# A nanobody against the helical surface of a PadR regulator

A tryptophan stands out among the alanines and leucines of a largely helical site on the PadR family transcriptional regulator of Coralloluteibacterium stylophorae. Here a nanobody (VHH) directed at that site is mutated in steps, each made on and compared with the best design so far, called the working design. All structures and binding effects are model predictions, and experiments might show something different.

Target sequence: MSEQSMSGPGDDQARPSRTRTRSLGHGDLRLLLLALIAQQPRHGYELIRLVADMFHGRYAPSPGVVYPALAQLESAGLVTVEAEGGRRRHAVSAAGRAWLAAHRDEVDAVLARTARSARAAARAGVPMPVRRAMETLKRALVSREGHWTPDEAARVEALLREAAGAIERGM

Starting nanobody: EVQLVESGGGVVQPGGSLRLSCVASRITSSTDDMAWYRQTPGNQRDWLATISKNGKASYADSVKGRFTVSRDNAKNTVYLQMNSLRPEDTALYYCRDIWGKYWGQGTLVTVSS

Predicted structure:
Amino acid sequence: MSEQSMSGPGDDQARPSRTRTRSLGHGDLRLLLLALIAQQPRHGYELIRLVADMFHGRYAPSPGVVYPALAQLESAGLVTVEAEGGRRRHAVSAAGRAWLAAHRDEVDAVLARTARSARAAARAGVPMPVRRAMETLKRALVSREGHWTPDEAARVEALLREAAGAIERGM
Amino acid sequence: EVQLVESGGGVVQPGGSLRLSCVASRITSSTDDMAWYRQTPGNQRDWLATISKNGKASYADSVKGRFTVSRDNAKNTVYLQMNSLRPEDTALYYCRDIWGKYWGQGTLVTVSS
């Protein structure tokens, strides 16, 4: 649902469509997987779930995209694969660590793009009226800059915790 | 598809040096990230060094300090300067776009007294 735009042409509707880009291109997925494997050894299904968790379940790469990317990483010598309980465990190789260090800027850019896409996906799953209410809340919080007291902060915290609880319960 | 041709291999004494070349045979070659590998009979290819399109290099611990990778983008050529060679460096040496699918024939380096 686009912004309500009965008003003037100056509204910010220029924002909505820009965040609908493809979240993970072919090369971006490959680098994201390498970065995740470098954190610790992982199986292919774990990698699919990790990426899905980053997007809060709003997106998950298919096995048909993930496994070819893993094969490319293995072919490049950037990951090693060991059989473990009938599954293939991927670990970063010395080559992979050296490659990540040499391409830090590119990897950081992929991580940043992925985080931005994940935030956009999370926002897209919230109905527009609720998103507008969140913007109103955010502006109200920012308007208090420099005027917060401990008592006011405690009251706002309680309100926000109560609202979160009610949302989780479906009220 | 880019064809890459390795050359410069030969027989050298321990402690000697060789310079390998890897040249693209077509003008449309991809030279994004290029890597050197080596292979002994019965083993998988081992990664040695990678050089990015911007000239940033990285090395396996086994060759760090002895081997230097470089590139000349105007000639679509990547080089591997190998110094202080040892008998265990004897292998068939390959270069490839790190994301490529195909291997060339390689160039043989033999280090023996």

Residues are numbered sequentially along each chain, not by an antibody scheme, and both chains have a W99. The target's W99 is the tryptophan of the site, lying near A95, A98, A102 and the loop residue H103. The binder's W99, in CDR3, initially rests against target R30, Q72, L73, A76, L78 and W99.

Beside it, binder I98 meets target A76 and L78, while binder R96 hydrogen-bonds to the side chain and backbone of target S75. In the framework, Y37 bonds to the backbone of target A76, and W47 covers target A95 and A98. D33 in CDR1 bonds to target H103, and K56 in CDR2 to the backbone of target A102.

## CDR3 and the flank of CDR2

The first step pairs Y59R in CDR2 with R96N in CDR3 and is predicted to be severely damaging. Binder Y59 only grazes target A98 in the starting design, whereas R96 is bonded to target S75, and the variant cannot be placed reliably on the target. Asparagine may be too short to replace the arginine, although the two mutations cannot be separated here. Neither is kept.

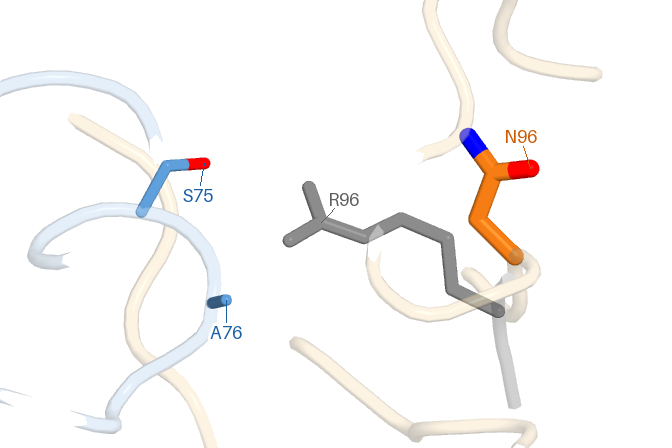
R96N beside target S75 and A76, with the old side chain in gray, the new one in orange and target residues in blue. Throughout, dashed lines are the polar contacts of just the one model drawn; the discussion ignores those that don't recur across predictions.

With S58T, Y59E, R96G and W99R together, predicted affinity decreases sharply. No dependable binding arrangement emerges. Binder S58 and Y59 have only glancing contacts to lose, so the CDR3 changes are the likelier cause: glycine removes the side chain that bonds to target S75, and arginine puts a charge where the indole lay against nonpolar residues and the positive target R30. The starting design stays in place.

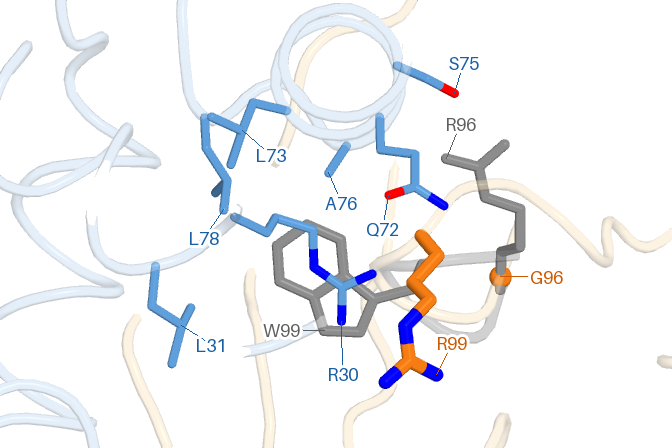
W99R and R96G laid onto the earlier pose, near target R30, L73, S75, A76 and L78.

The combination of K56G in CDR2 and G100I in CDR3 is computed to be unfavorable. Glycine gives up the lysine's hydrogen bond and packing with target A102, and isoleucine finds no lasting partner where G100 brushed target S75. Binder D33 gains a bond to target W99, but Y37 loses its hold on target A76, and R96 its bond to the S75 side chain. These scattered losses plausibly outweigh the gain, and the pair is dropped.

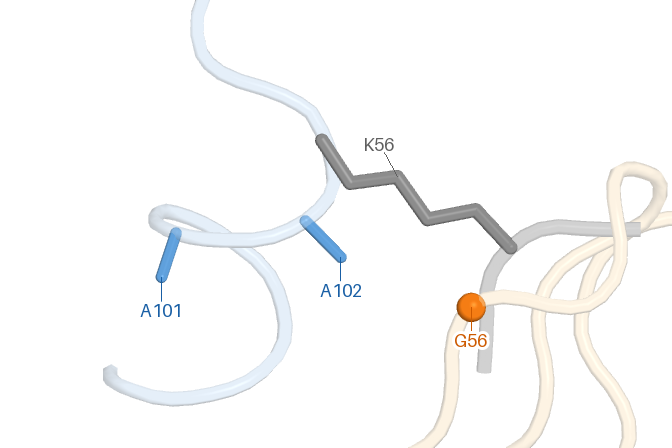
K56G next to target A101 and A102.

Y59F together with I98L is predicted to be advantageous. The pose shifts, and the leucine lies against target W99, where the isoleucine met A76 and L78. Binder residue 59 stays peripheral, now skimming target A102. Binder W47 leaves target A95 and reaches H103, S58 bonds to that same histidine, and the G100 backbone bonds to target S75. The benefit may come from this reseating as much as from either side chain. Both mutations enter the working design.

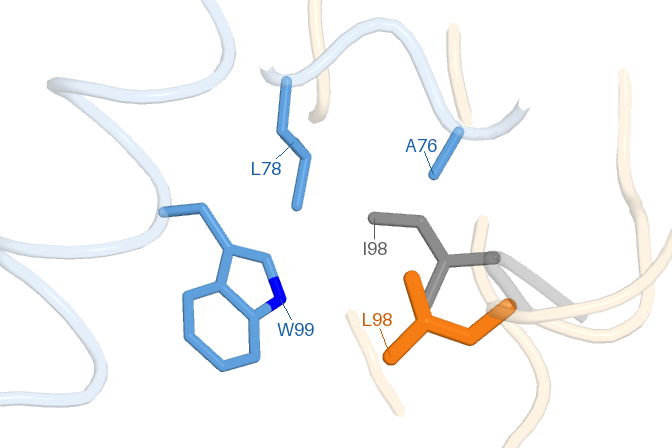
I98L among target A76, L78 and W99.

The next step, T50I in CDR2 with K101N in CDR3, is strongly disfavored by the calculation. Both positions acquire firmer contacts than before, I50 against target A95 and W99 and N101 through a hydrogen bond to target S75. The binder moves, however: its S58 engages target A98, W47 trades target W99 and H103 for A95, and Y37 no longer packs against target A76. Added bulk at position 50 may displace these framework aromatics. The pair is discarded.

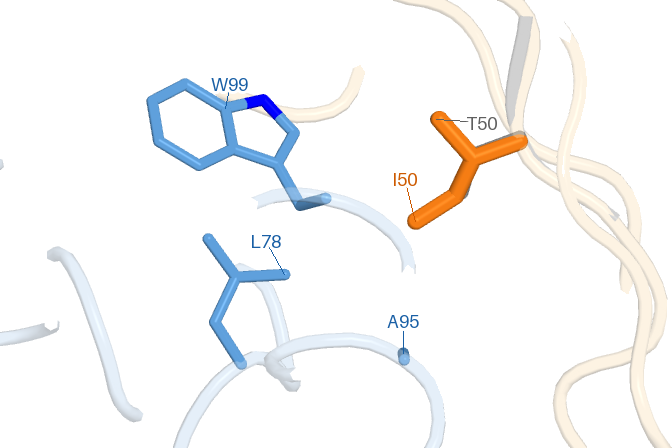
T50I with target L78, A95 and W99, the old binder laid onto the new pose.

Made alone in the binder, W99V causes a large decrease in predicted affinity. The working design's indole spans target R30, L31, L73, A76 and L78, while the valine variant has no convincing placement. A small branched side chain presumably cannot cover so broad a patch, even though it is hydrophobic. Tryptophan is retained.

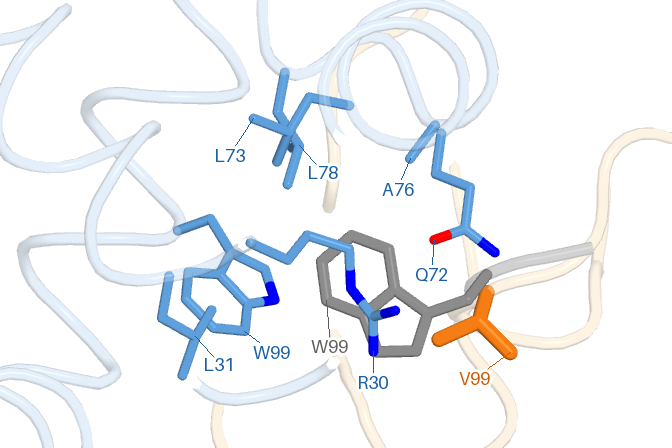
Binder W99V laid onto the earlier pose, facing target R30, L31, L73, A76 and L78.

The CDR2 pair S58L and F59I is computed to be unfavorable. Leucine cannot make the serine's hydrogen bond to target H103 and settles against A98, W99 and A102 instead, while I59 makes no persistent contact. In the shifted pose, binder L98 gains target A76, but W47 exchanges target A98, W99 and H103 for A95. A large residue at 58 may compete with W47 for this surface. Neither mutation is carried forward.

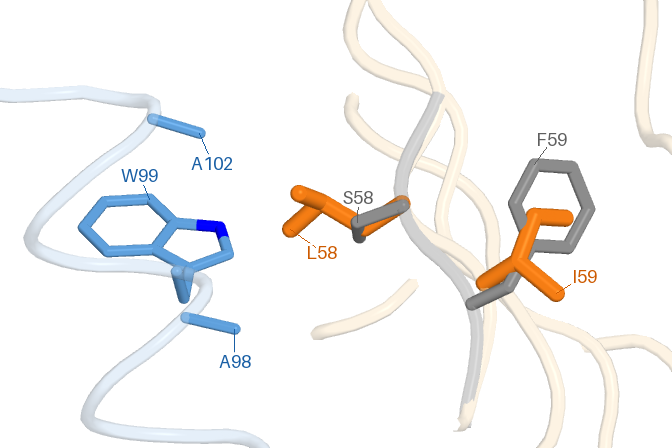
S58L and F59I near target A98, W99 and A102, the old binder laid onto the new pose.

## The surface around target S75, A76 and L78

K101L in CDR3 is predicted to be tolerated, with essentially no change in affinity. The lysine only brushes target S75. In the variant, the L101 backbone bonds to that serine, and binder W103 bonds to the serine's backbone. Neither bond uses the leucine side chain, which suggests that it contributes little. The working design keeps K101.

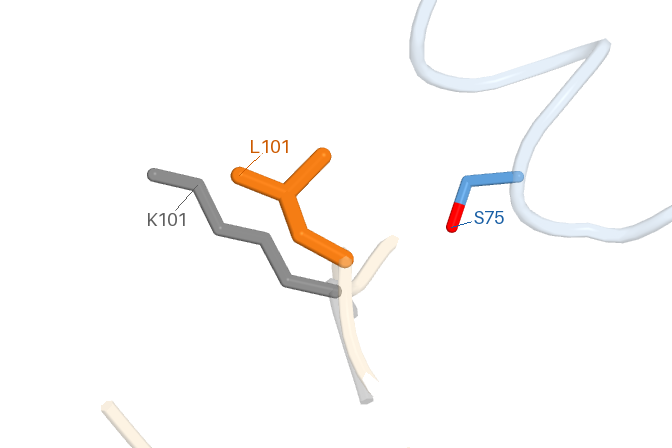
K101L beside target S75.

Introducing S58T, R96F, L98Y and W99P at once is computed to be highly unfavorable. The residues replaced engage target H103, S75, W99 and the patch around L73, respectively, and the variant yields no trustworthy complex. Proline removes the indole and constrains the loop, and phenylalanine cannot supply the arginine's hydrogen bonds, but no single mutation can be blamed. All are set aside.

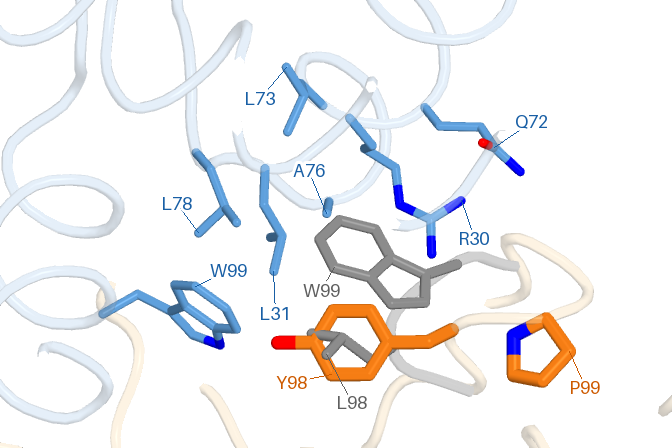
W99P and L98Y laid onto the earlier pose, with target R30, L73, A76, L78 and W99.

Predicted affinity decreases with binder W99F and K101E. Phenylalanine preserves much of the indole's footprint, touching target R30, Q72, L73, A76 and L78, while glutamate loses the lysine's faint contact with S75. As the pose shifts, binder T50 and L98 gain packing, but W47 leaves target W99 and H103 for A95, and S58 loses its bond to target H103. The smaller ring seems a partial substitute, although the charge reversal at 101 could also contribute. The pair is not adopted.

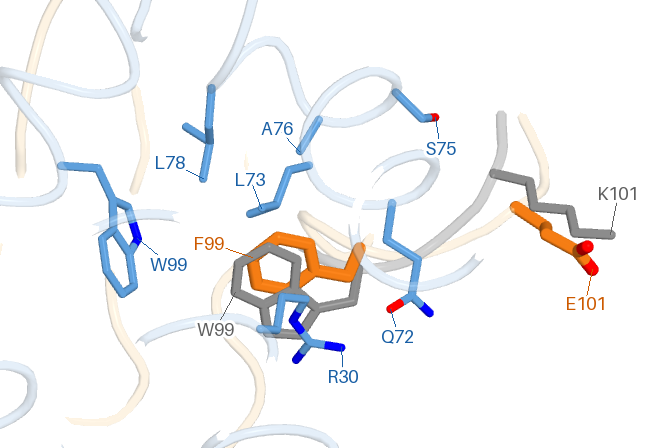
W99F and K101E with target R30, Q72, L73, S75, A76 and L78.

R96F on its own is predicted to be severely damaging. The ring cannot reproduce the arginine's hydrogen bonds to target S75, and the nanobody no longer docks with any certainty. Because this step isolates position 96, it suggests that bulk cannot stand in for a long polar side chain here. R96 stays.

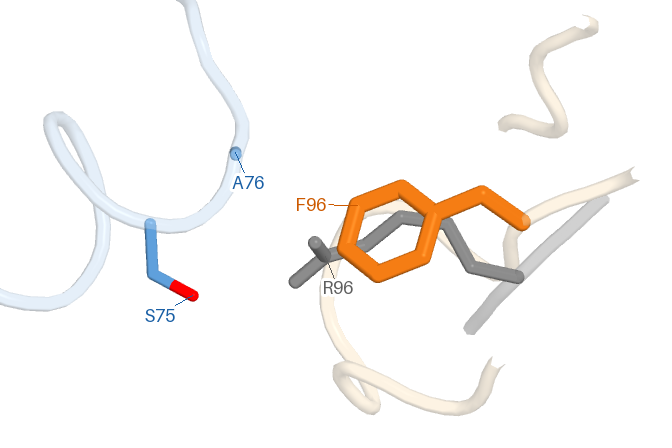
R96F next to target S75 and A76.

With L98F alone, predicted affinity increases. The leucine rests on target W99, whereas phenylalanine reaches A76, L78 and W99 together, uniting the contacts that isoleucine and leucine make separately. Binder W47 also regains target A95, while binder W99 loses target L31. The larger, flat side chain probably fills the nonpolar space between the two target helices more completely. F98 joins the working design.

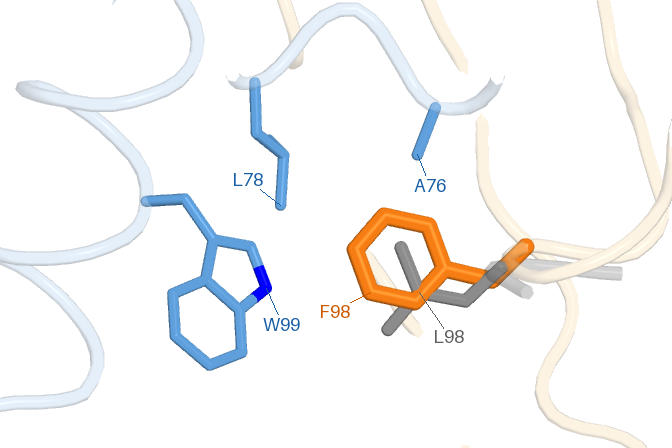
L98F among target A76, L78 and W99.

R96Y combined with F98V is strongly disfavored by the calculation. The bonds to target S75 and the ring spanning target A76, L78 and W99 give way to a complex that cannot be modelled reliably. A tyrosine hydroxyl is probably a poor mimic of a guanidinium group, and valine may be too short to bridge the helices. The working design is unchanged.

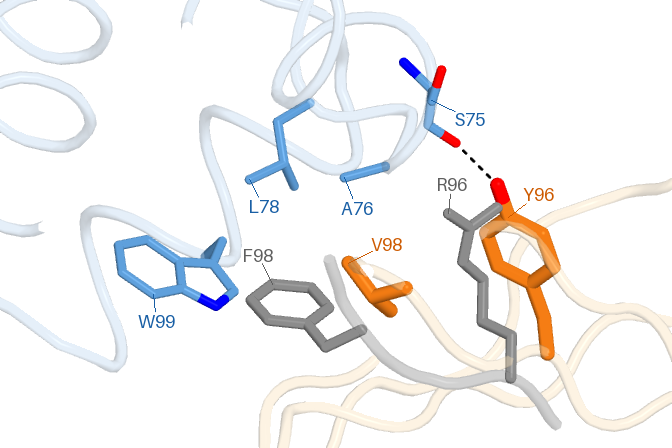
F98V and R96Y with target S75, A76, L78 and W99.

## From target H103 across W99 to S75

D33Y in CDR1 brings a large decrease in predicted affinity. In the working design the aspartate no longer has a stable target contact, whereas tyrosine lies against target W99 and H103 and bonds to E106. Binder W99 also gains contact with target L31 and W99. These added contacts do not explain the outcome, and D33 is retained.

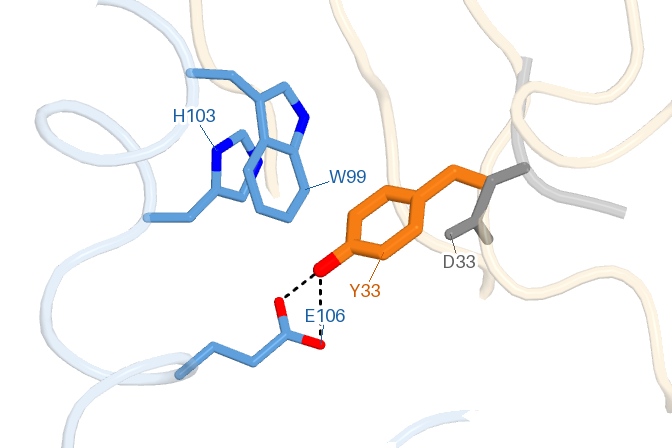
D33Y near target W99, H103 and E106.

The single mutation R96S is computed to be highly unfavorable. Serine can form hydrogen bonds, but it probably falls well short of target S75, and no credible pose is found. Together with R96F, this suggests that the position needs both reach and hydrogen-bond donors, perhaps with positive charge. The arginine remains.

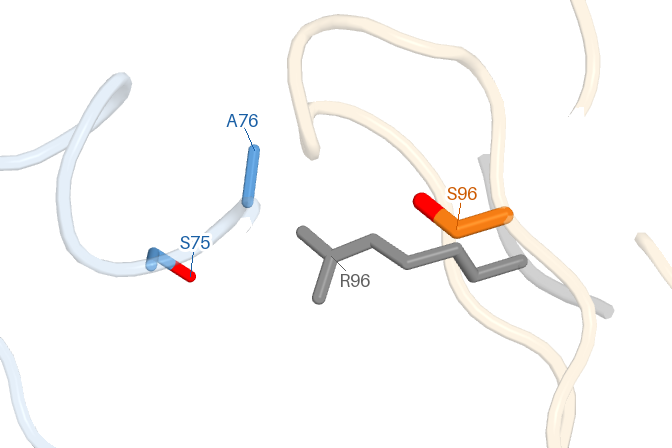
R96S beside target S75 and A76.

The CDR2 set N54K, A57T, S58A and F59Y is favored by the calculation. Alanine gives up the serine's bond to target H103 and, in a shifted pose, sits against target W99. The other new side chains are marginal: K54 has no steady partner, T57 grazes target A102, and Y59 skims target A98. Binder T50 now meets target W99, K56 meets target H103, and binder W99 exchanges packing against target Q72 for a hydrogen bond from its own backbone. Binder W47 loses target A102 and H103. A closer fit around the target tryptophan may explain the gain, but the credit belongs to the set, which is carried forward whole.

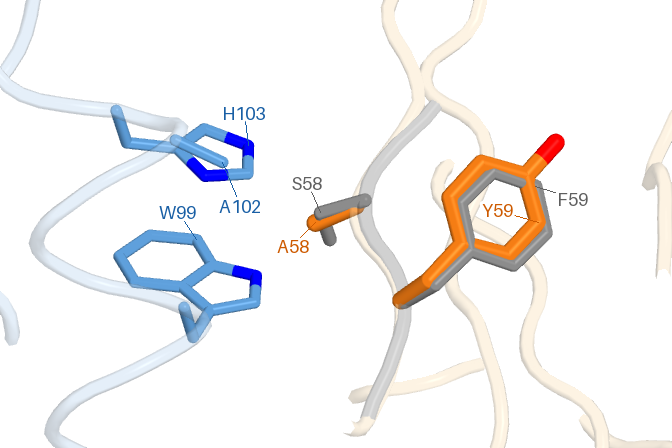
S58A and F59Y with target W99, A102 and H103, the old binder laid onto the new pose.

T50M with F98M is predicted to be strongly damaging. M98 touches the same target residues as the phenylalanine, but M50 only brushes target W99 and H103, where threonine sat against W99. Although binder A58 gains target A98, binder Y37, W47 and K56 lose their packing against target A76, W99 and H103, respectively. As with T50I, a larger residue at 50 may disturb the framework contacts, or flexible methionine may replace the rigid ring poorly. Neither is kept.

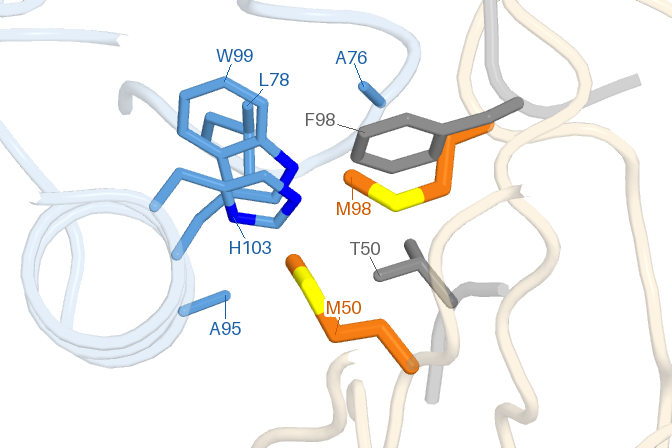
F98M and T50M with target A76, L78, A95, W99 and H103.

## The interface as a whole

The best design overall carries N54K, A57T, S58A and I98F, with position 59 restored to tyrosine. It is computed to be far more favorable than the starting nanobody, and its interface is predicted with confidence.

Final nanobody: EVQLVESGGGVVQPGGSLRLSCVASRITSSTDDMAWYRQTPGNQRDWLATISKKGKTAYADSVKGRFTVSRDNAKNTVYLQMNSLRPEDTALYYCRDFWGKYWGQGTLVTVSS

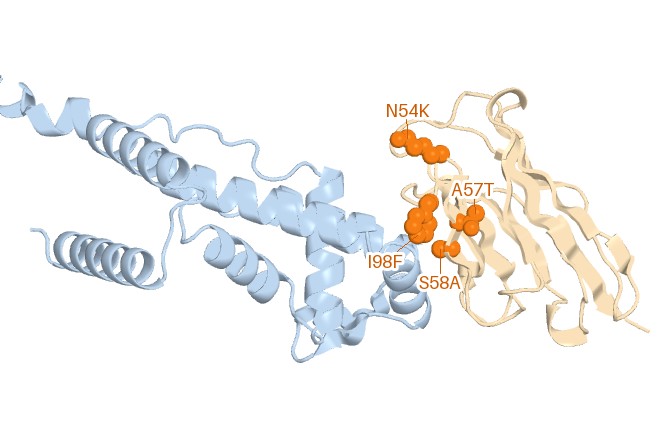
The whole final complex, with the target in pale blue, the binder in pale orange and side chains that differ from the start as orange spheres.

The predictions favor a binder anchored by CDR3. Position 96 calls for arginine, bonded to the side chain and backbone of target S75. Position 98 does best with phenylalanine bridging target A76, L78 and W99, and position 99 with tryptophan spread over target R30, L73, A76, L78 and W99.

Around this core, the favored design keeps framework Y37 on target A76, W47 on target A95, A98 and W99, and K56 at target A102 and H103. Small side chains at binder positions 50 and 58 appear to suit the target tryptophan, although that evidence comes from combined mutations. Binder positions 54, 57, 59 and 101 contribute little direct contact.

The calculations argue against replacing binder R96, shrinking binder W99 or placing tyrosine at 33, and more tentatively against bulk at 50 or 58. New contacts alone do not ensure higher predicted affinity, particularly when they come at the expense of Y37 on target A76 or W47 on the target tryptophan.